The target is a thioredoxin family protein from Adhaeribacter.

Target sequence: MTTINNEQELTAFFEGSEQAIITYYLEQECEGCEDLLPVYEELSQEPAYQHIKFGLMLAQPGTIAENLVKQREVPFVAIYKNGEMIKCGTVNSEKEYLKMLRRF

Starting minibinder sequence: VLLIIFEVLEDFNGDDDDDDEFFNAFIQALAQRAGVSKRTFSALLSNGSESAAGINLTLRDIYEILAALERRYPRLRRRIRRARRRLLRRIRRQ

The two are predicted to dock like this:
């Protein structure tokens, strides 16, 4: 996964790929993040997904992603076509993450 | 307002073509009402703060958009009507 640290890197991330998936997480207040992020990272290395750009972003204070990750204690995941969001949600399993990958 | 939009999107986050069609149409209608591109609105949904967004969407705007989509997508009418009723209750509590 490509780590995204700020809005400028997020903008550049979308310019590089037709298909993008971003996982938003917290280091605190997200119990499920510890268990799930390694699983999503491993999936991002699969040859079948070489055409998809995988991003990882620490949810920023005051954002909707921070609110949802904190509330539900699992990562928030969104998929984009040409920078336009086509699906999103909190994702609590490998199965649900694979469903996201199939919806491009 | 953005949290309410996410709640509606989650109701249509299923694994079928009708939900995908609604998701896209709802985002398009919201962006148009807000006066921004779909790309810009998508960025606001994921990484924008409601206080910093600078958009002028109201709960009433969302309600009216859902009403239009209910007419456009009869296969989803009951589900869209349910979302509209939940939103109306929130409007009345303000």
């Amino acid at each position: 996964m490509t780590t995204i640290n700020n809005e400028q890197e997020l903008t550049a991330f979308f310019e590089g790929s037709e298909q993008a998936i971003i996982t938003y997480y917290l280091e605190q207040e997200c119990e499920g993040c510890e268990d799930l992020l390694p699983v999503y990272e491993e999936l991002s290395q699969e040859p079948a997904y070489q055409h998809i750009k995988f991003g990882l972003m620490l949810a920023q204070p005051g954002t909707i992603a921070e609110n949802l990750v904190k509330q539900r204690e699992v990562p928030f995941v969104a998929i984009y076509k040409n920078g336009e969001m086509i699906k999103c949600g909190t994702v609590n399993s490998e199965k649900e993450y694979l469903k996201m990958l199939r919806r491009f | 307002v953005l949290l309410i939009i996410f709640e509606v999107l989650e109701d249509f986050n299923g694994d079928d073509d009708d939900d995908d069609e609604f998701f896209n149409a709802f985002i398009q209608a919201l962006a148009q009402r807000a006066g921004v591109s779909k790309r810009t609105f998508s960025a606001l949904l994921s990484n924008g703060s409601e206080s910093a967004a600078g958009i002028n969407l109201t709960l009433r705007d969302i309600y009216e958009i859902l009403a239009a989509l209910e007419r456009r997508y009869p296969r989803l009418r009951r589900r869209i009507r349910r979302a509209r009723r939940r939103l109306l209750r929130r409007i009345r509590r303000q």

All structures and effects described here are computed predictions, and real binding may differ.

Versus the starting design, which is our first reference, the variant with N13->D and D20->T is probably the weaker binder. In the reference, the binder's loop residue N13 rests on target K87 and hydrogen-bonds to the backbone of target C88, while D20 in helix 2 forms salt bridges with target K87 and R103. D13 keeps just a backbone hydrogen bond to K87, and neutral T20 only hydrogen-bonds to R103. Lost charge pairing is a plausible cost, though either substitution could be responsible.

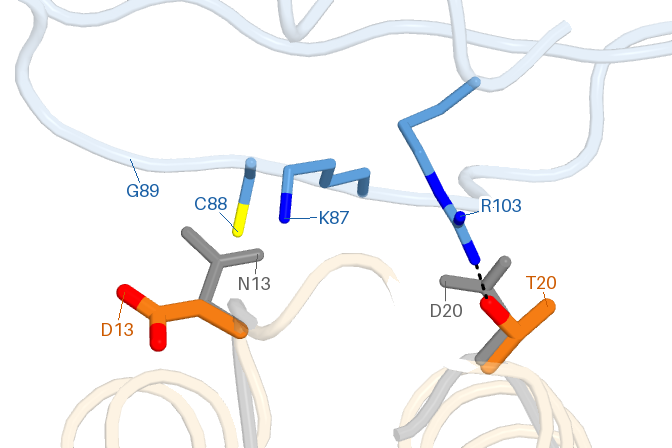
N13->D and D20->T are shown with old side chains in gray, new ones in orange, and target K87, C88, G89 and R103 in blue. Here and below, any dashes link polar atoms that lie close in one sampled model; the description keeps to bonds found in a majority of the models.

Our model suggests that F6->M with K38->R enhances recognition of the target. In helix 1, F6 lies against target I64, L68, F76 and C88, and flexible, nonpolar M6 keeps all but L68. In helix 3, R38 still leans on target E84 but trades the lysine's salt bridge for a hydrogen bond to the backbone of target M85. Binder G48 also gains a backbone hydrogen bond with target I64. The credit cannot be divided, and both substitutions enter the reference.

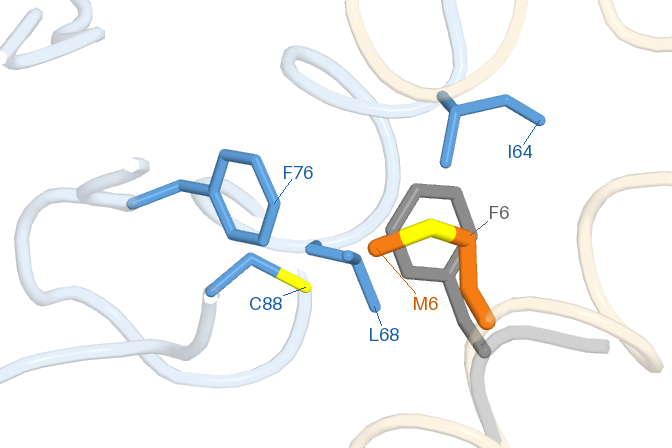
F6->M is shown with target I64, L68, F76 and C88.

With R39->K and S42->L, both in helix 3, predicted binding comes out much weaker than for the reference. R39 hydrogen-bonds to the backbone of target N82 and lies against G83, whereas K39 pairs with target E15 instead. Small S42 fits against target E84 and M85 and hydrogen-bonds to the M85 backbone. Leucine still touches M85 but has no hydroxyl to offer. Binder R38 loses its bond to M85 too, suggesting that the helix sits less well along this strand.

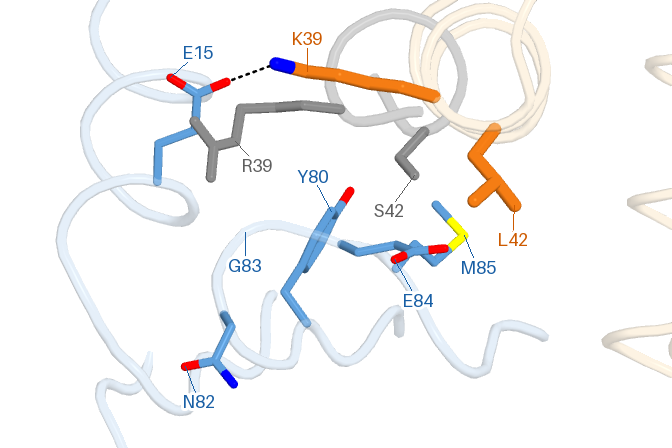
R39->K and S42->L are shown with target E15, Y80 and N82 through M85.

Introducing D15->Q, F23->T and R38->K sharply decreases the binder's predicted affinity. Loop residue D15 forms salt bridges with target R102 and R103, while uncharged Q15 merely rests on target K99 and R103. F23 in helix 2 covers the target strand from M85 to C88, but the smaller threonine only grazes I86. K38 stays on target E84 without bonding to the M85 backbone. Each loss could contribute.

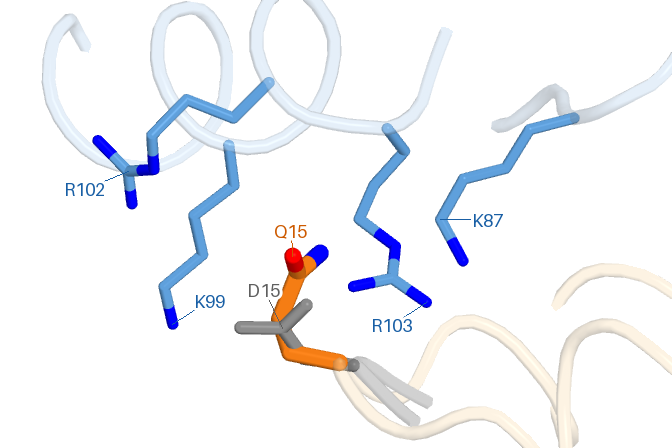
D15->Q is shown with target K87, K99, R102 and R103.

For this binder, the combination of F12->L, L44->A and E50->Y is expected to hinder binding. Loop residue F12 only brushes target K87, and L12 has no lasting contact. Position 44 in helix 3 stays at the fringe of target I64. In the loop beyond, E50 touches I64 and shares a backbone hydrogen bond with target G62, both of which Y50 loses. Binder D15 and D17 also lose salt bridges to the target's arginines, so peripheral changes may disturb distant contacts.

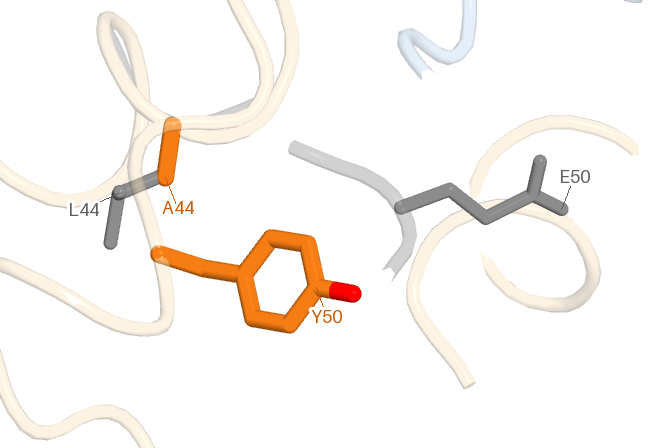
L44->A and E50->Y are shown with the old binder laid onto the new pose and no target residue close enough to draw.

With G14->W, D17->Q and G48->A, affinity for the target will probably decrease. Both glycines lie in loops, and their replacements preserve the backbone hydrogen bonds, from position 14 to target K87 and from 48 to target I64. The clearest change is in helix 2, where Q17 lacks the salt bridge that D17 makes with target R103. That may explain the decline, although replacing glycines could also strain the loops.

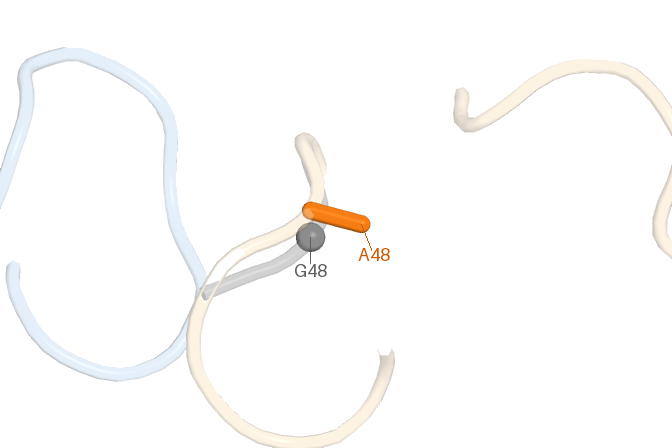
G48->A is shown with no target residue near enough to draw.

Versus the reference, the R38->N variant is probably the weaker binder. Asparagine still touches target E84, but the hydrogen bond to the backbone of target M85 disappears. This substitution stands alone, so the effect belongs to position 38. Arginine's long reach and its guanidinium group, a good donor to backbone carbonyls, seem to suit the site, and its positive charge complements E84.

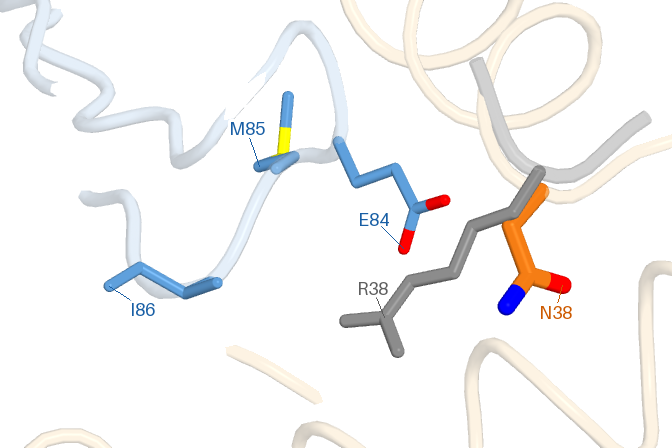
R38->N is shown with target E84, M85 and I86.

Our model suggests that D17->S, D20->Y and R38->H together hinder recognition of the target. Both aspartates lose their salt bridges: S17 makes no stable contact, and Y20 simply lies against target R103. Binder D15 also lets go of target R102 and R103, leaving this basic patch short of acidic partners. H38, like asparagine, touches target E84 but misses the M85 backbone.

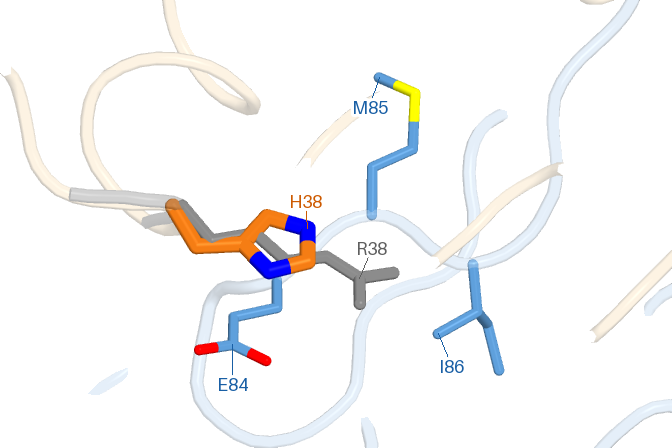
R38->H is shown with target E84, M85 and I86.

With F23->K and N47->V, predicted binding comes out far weaker than for the reference. The model cannot place this binder reliably, so there are no new contacts to read. N47 in helix 3 only skims the target in the reference, whereas F23 covers target M85 through C88. Replacing that ring with a positive charge beside target K87 is the likelier problem, though the valine may contribute.

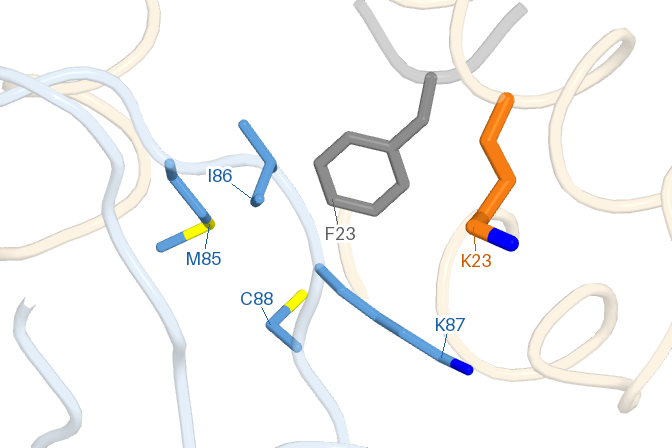
F23->K is shown with target M85, I86, K87 and C88.

Introducing F23->Y and S46->H greatly decreases predicted affinity, and the docking is again uncertain. Tyrosine keeps the ring at position 23 but adds a hydroxyl that may be awkward to bury. In helix 3, S46 sits against target Y24, hydrogen-bonds to Y24 and Y80, and shares a backbone hydrogen bond with target A65. Histidine may be too large for that space.

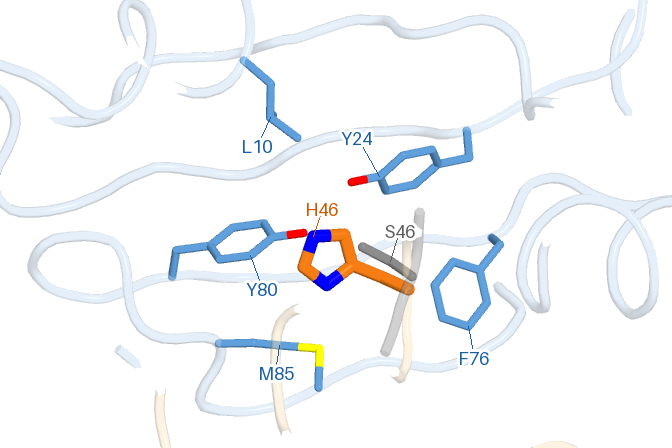
S46->H is shown with target L10, Y24, F76, Y80 and M85.

For this binder, D20->W with S42->R is expected to hinder binding severely. No dependable arrangement of the complex emerges, so we can only reason from the reference. Tryptophan cannot replace the salt bridges from D20 to target K87 and R103, and arginine puts a long, charged chain where serine fits closely against target E84 and M85.

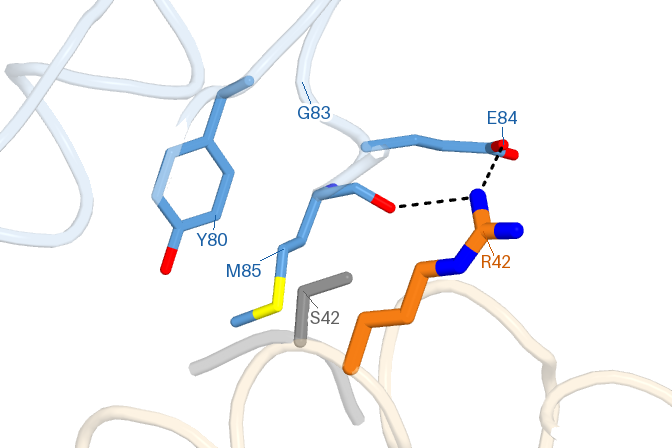
S42->R is shown with target Y80, G83, E84 and M85.

Given D20->Q and S42->I, affinity will probably fall. Q20 touches target I86 and hydrogen-bonds to R103, but forms no salt bridges, and binder D15 and D17 lose theirs to R103 as well. I42 reaches target F14, Y80 and E84 while giving up serine's hydrogen bond to the M85 backbone. The added nonpolar contact apparently does not make up for these polar losses.

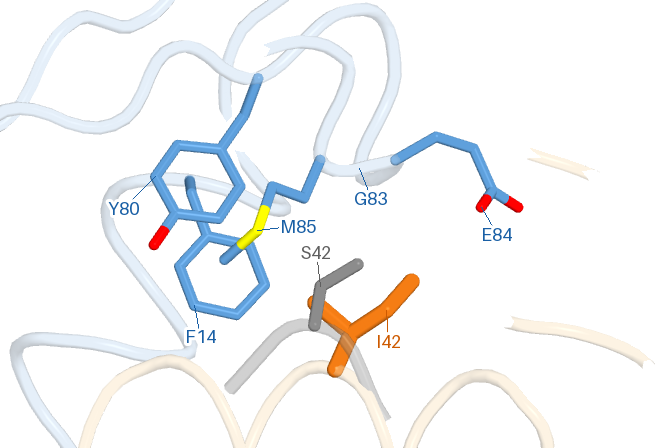
S42->I is shown with target F14, Y80, G83, E84 and M85.

Versus the reference, the E10->I variant is probably the stronger binder. E10 in helix 1 forms a salt bridge with target R72, while isoleucine instead settles against target L68. Nearby, binder M6 picks up target L68 and M85 and releases C88. An exposed salt bridge often contributes little because water competes for both charges, so extending the nonpolar patch may be worth more here. I10 joins the reference.

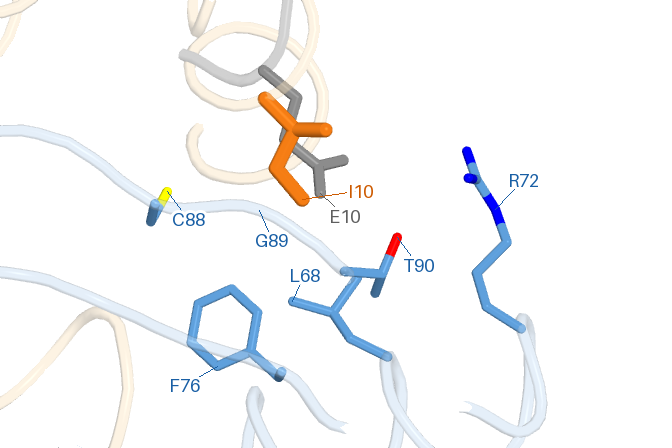
E10->I is shown with target L68, R72, F76, C88, G89 and T90.

Our model suggests that I10->Q with S42->K strongly hinders recognition, leaving no trustworthy binding position. Glutamine puts a polar group where I10 meets target L68, and lysine removes the hydroxyl that bonds to the backbone of target M85. Since the design docks with polar glutamate at position 10, but not in the variant carrying R42, the long positive chain at 42 is the stronger suspect.

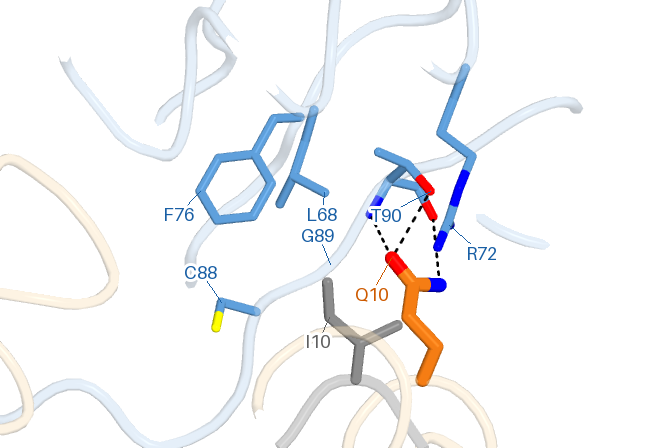
I10->Q is shown with target L68, R72, F76, C88, G89 and T90.

With A43->L, S46->A and S49->N, predicted binding comes out stronger than for the reference. In helix 3, A43 has no consistent contact, whereas leucine reaches the target's hydrophobic L10 and F14. A46 gives up serine's hydrogen bonds to target Y24 and Y80 but stays against Y24 and keeps its backbone bond with target A65. Binder N47 now touches and hydrogen-bonds to Y24, and loop position 49 remains marginal. The leucine's new packing is a plausible source of the gain, though it is not tested alone. All three substitutions are carried forward.

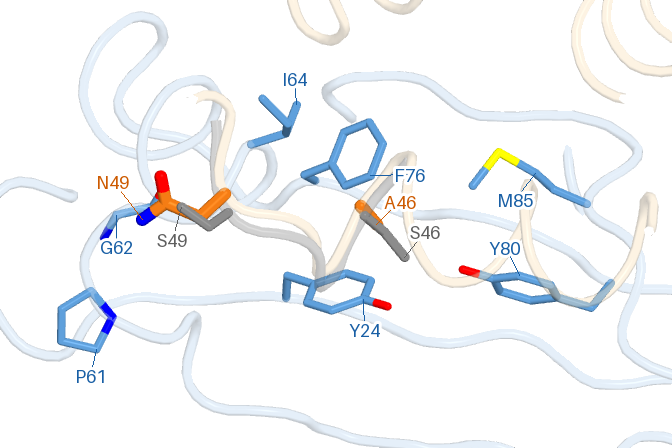
S46->A and S49->N are shown with target Y24, P61, G62, I64, F76, Y80 and M85.

Introducing L9->V, I10->G and D17->N decreases predicted affinity. In helix 1, position 9 only grazes target C88 with either side chain. G10 loses isoleucine's contacts with target L68 and G89, and glycine also tends to destabilize helices. N17 is close to aspartate in shape, but without the charge it forms no salt bridge with target R103. The changes at 10 and 17 are the likelier costs.

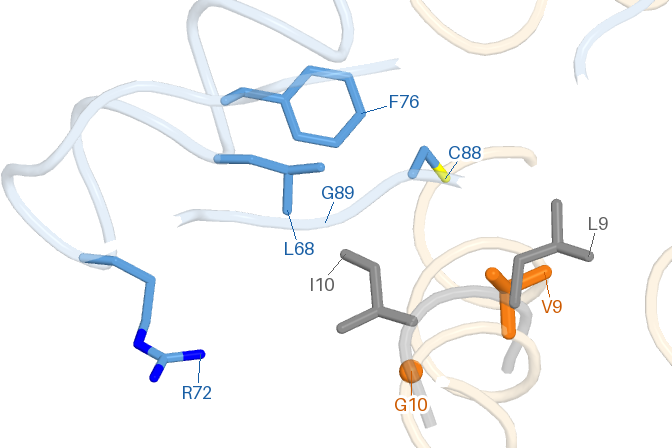
L9->V and I10->G are shown with target L68, R72, F76, C88 and G89.

For this binder, F23->M with R39->K is expected to hinder binding. Of the target strand that F23 covers, methionine retains only K87, and binder I27 loses its contact with target M85. K39 lies on target E84 instead of bonding to the N82 backbone. A nonpolar chain may be unable to replace the broad, flat ring, though the lysine could share the blame.

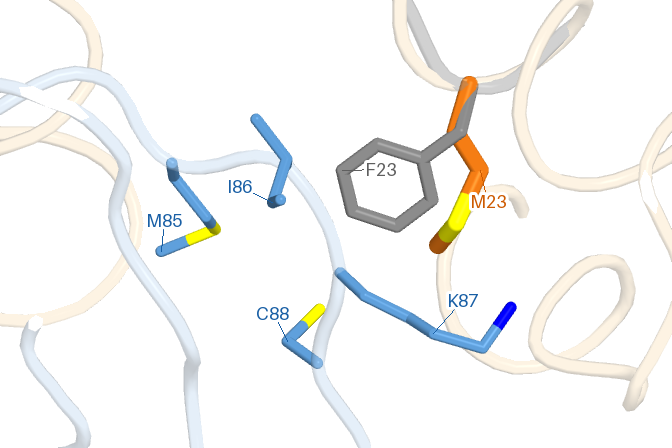
F23->M is shown with target M85, I86, K87 and C88.

The best design overall carries F6->M, E10->I, K38->R, A43->L, S46->A and S49->N. It is predicted to bind far better than the starting design, with a confidently modelled interface.

Final sequence: VLLIIMEVLIDFNGDDDDDDEFFNAFIQALAQRAGVSRRTFSLLLANGNESAAGINLTLRDIYEILAALERRYPRLRRRIRRARRRLLRRIRRQ

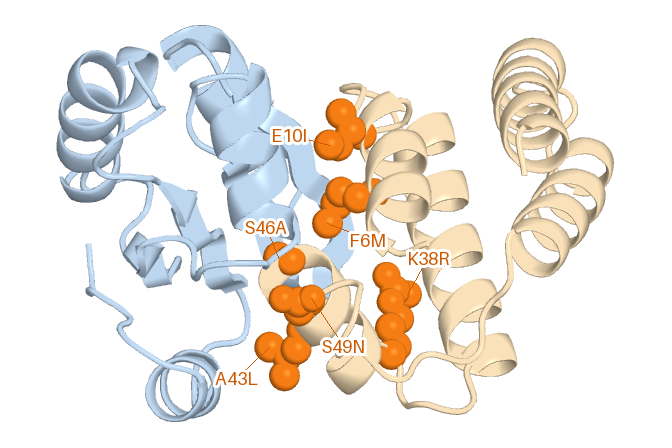
The whole final complex shows the target in pale blue, the binder in pale orange, and side chains that differ from the start as orange spheres.

The predictions favor a binder that covers the target strand from M85 to C88 with phenylalanine at position 23 and fills the nonpolar patches nearby. Binder L2, L3, M6 and I10 together cover target I64, L68 and F76, and L43 meets target L10 and F14. The target's basic K87, R102 and R103 appear to want aspartates at binder positions 15, 17 and 20. In helix 3, the model prefers arginines at 38 and 39 and a small serine at 42, all hydrogen-bonding to the target backbone, with a small residue at 46 against target Y24.

The same predictions argue against neutralizing those aspartates, replacing F23 or either arginine, and putting bulky side chains at 42 or 46, especially a positive one at 42. Most of these preferences are inferred from substitutions made together. The most direct computed evidence is for isoleucine over glutamate at position 10 and arginine over asparagine at 38.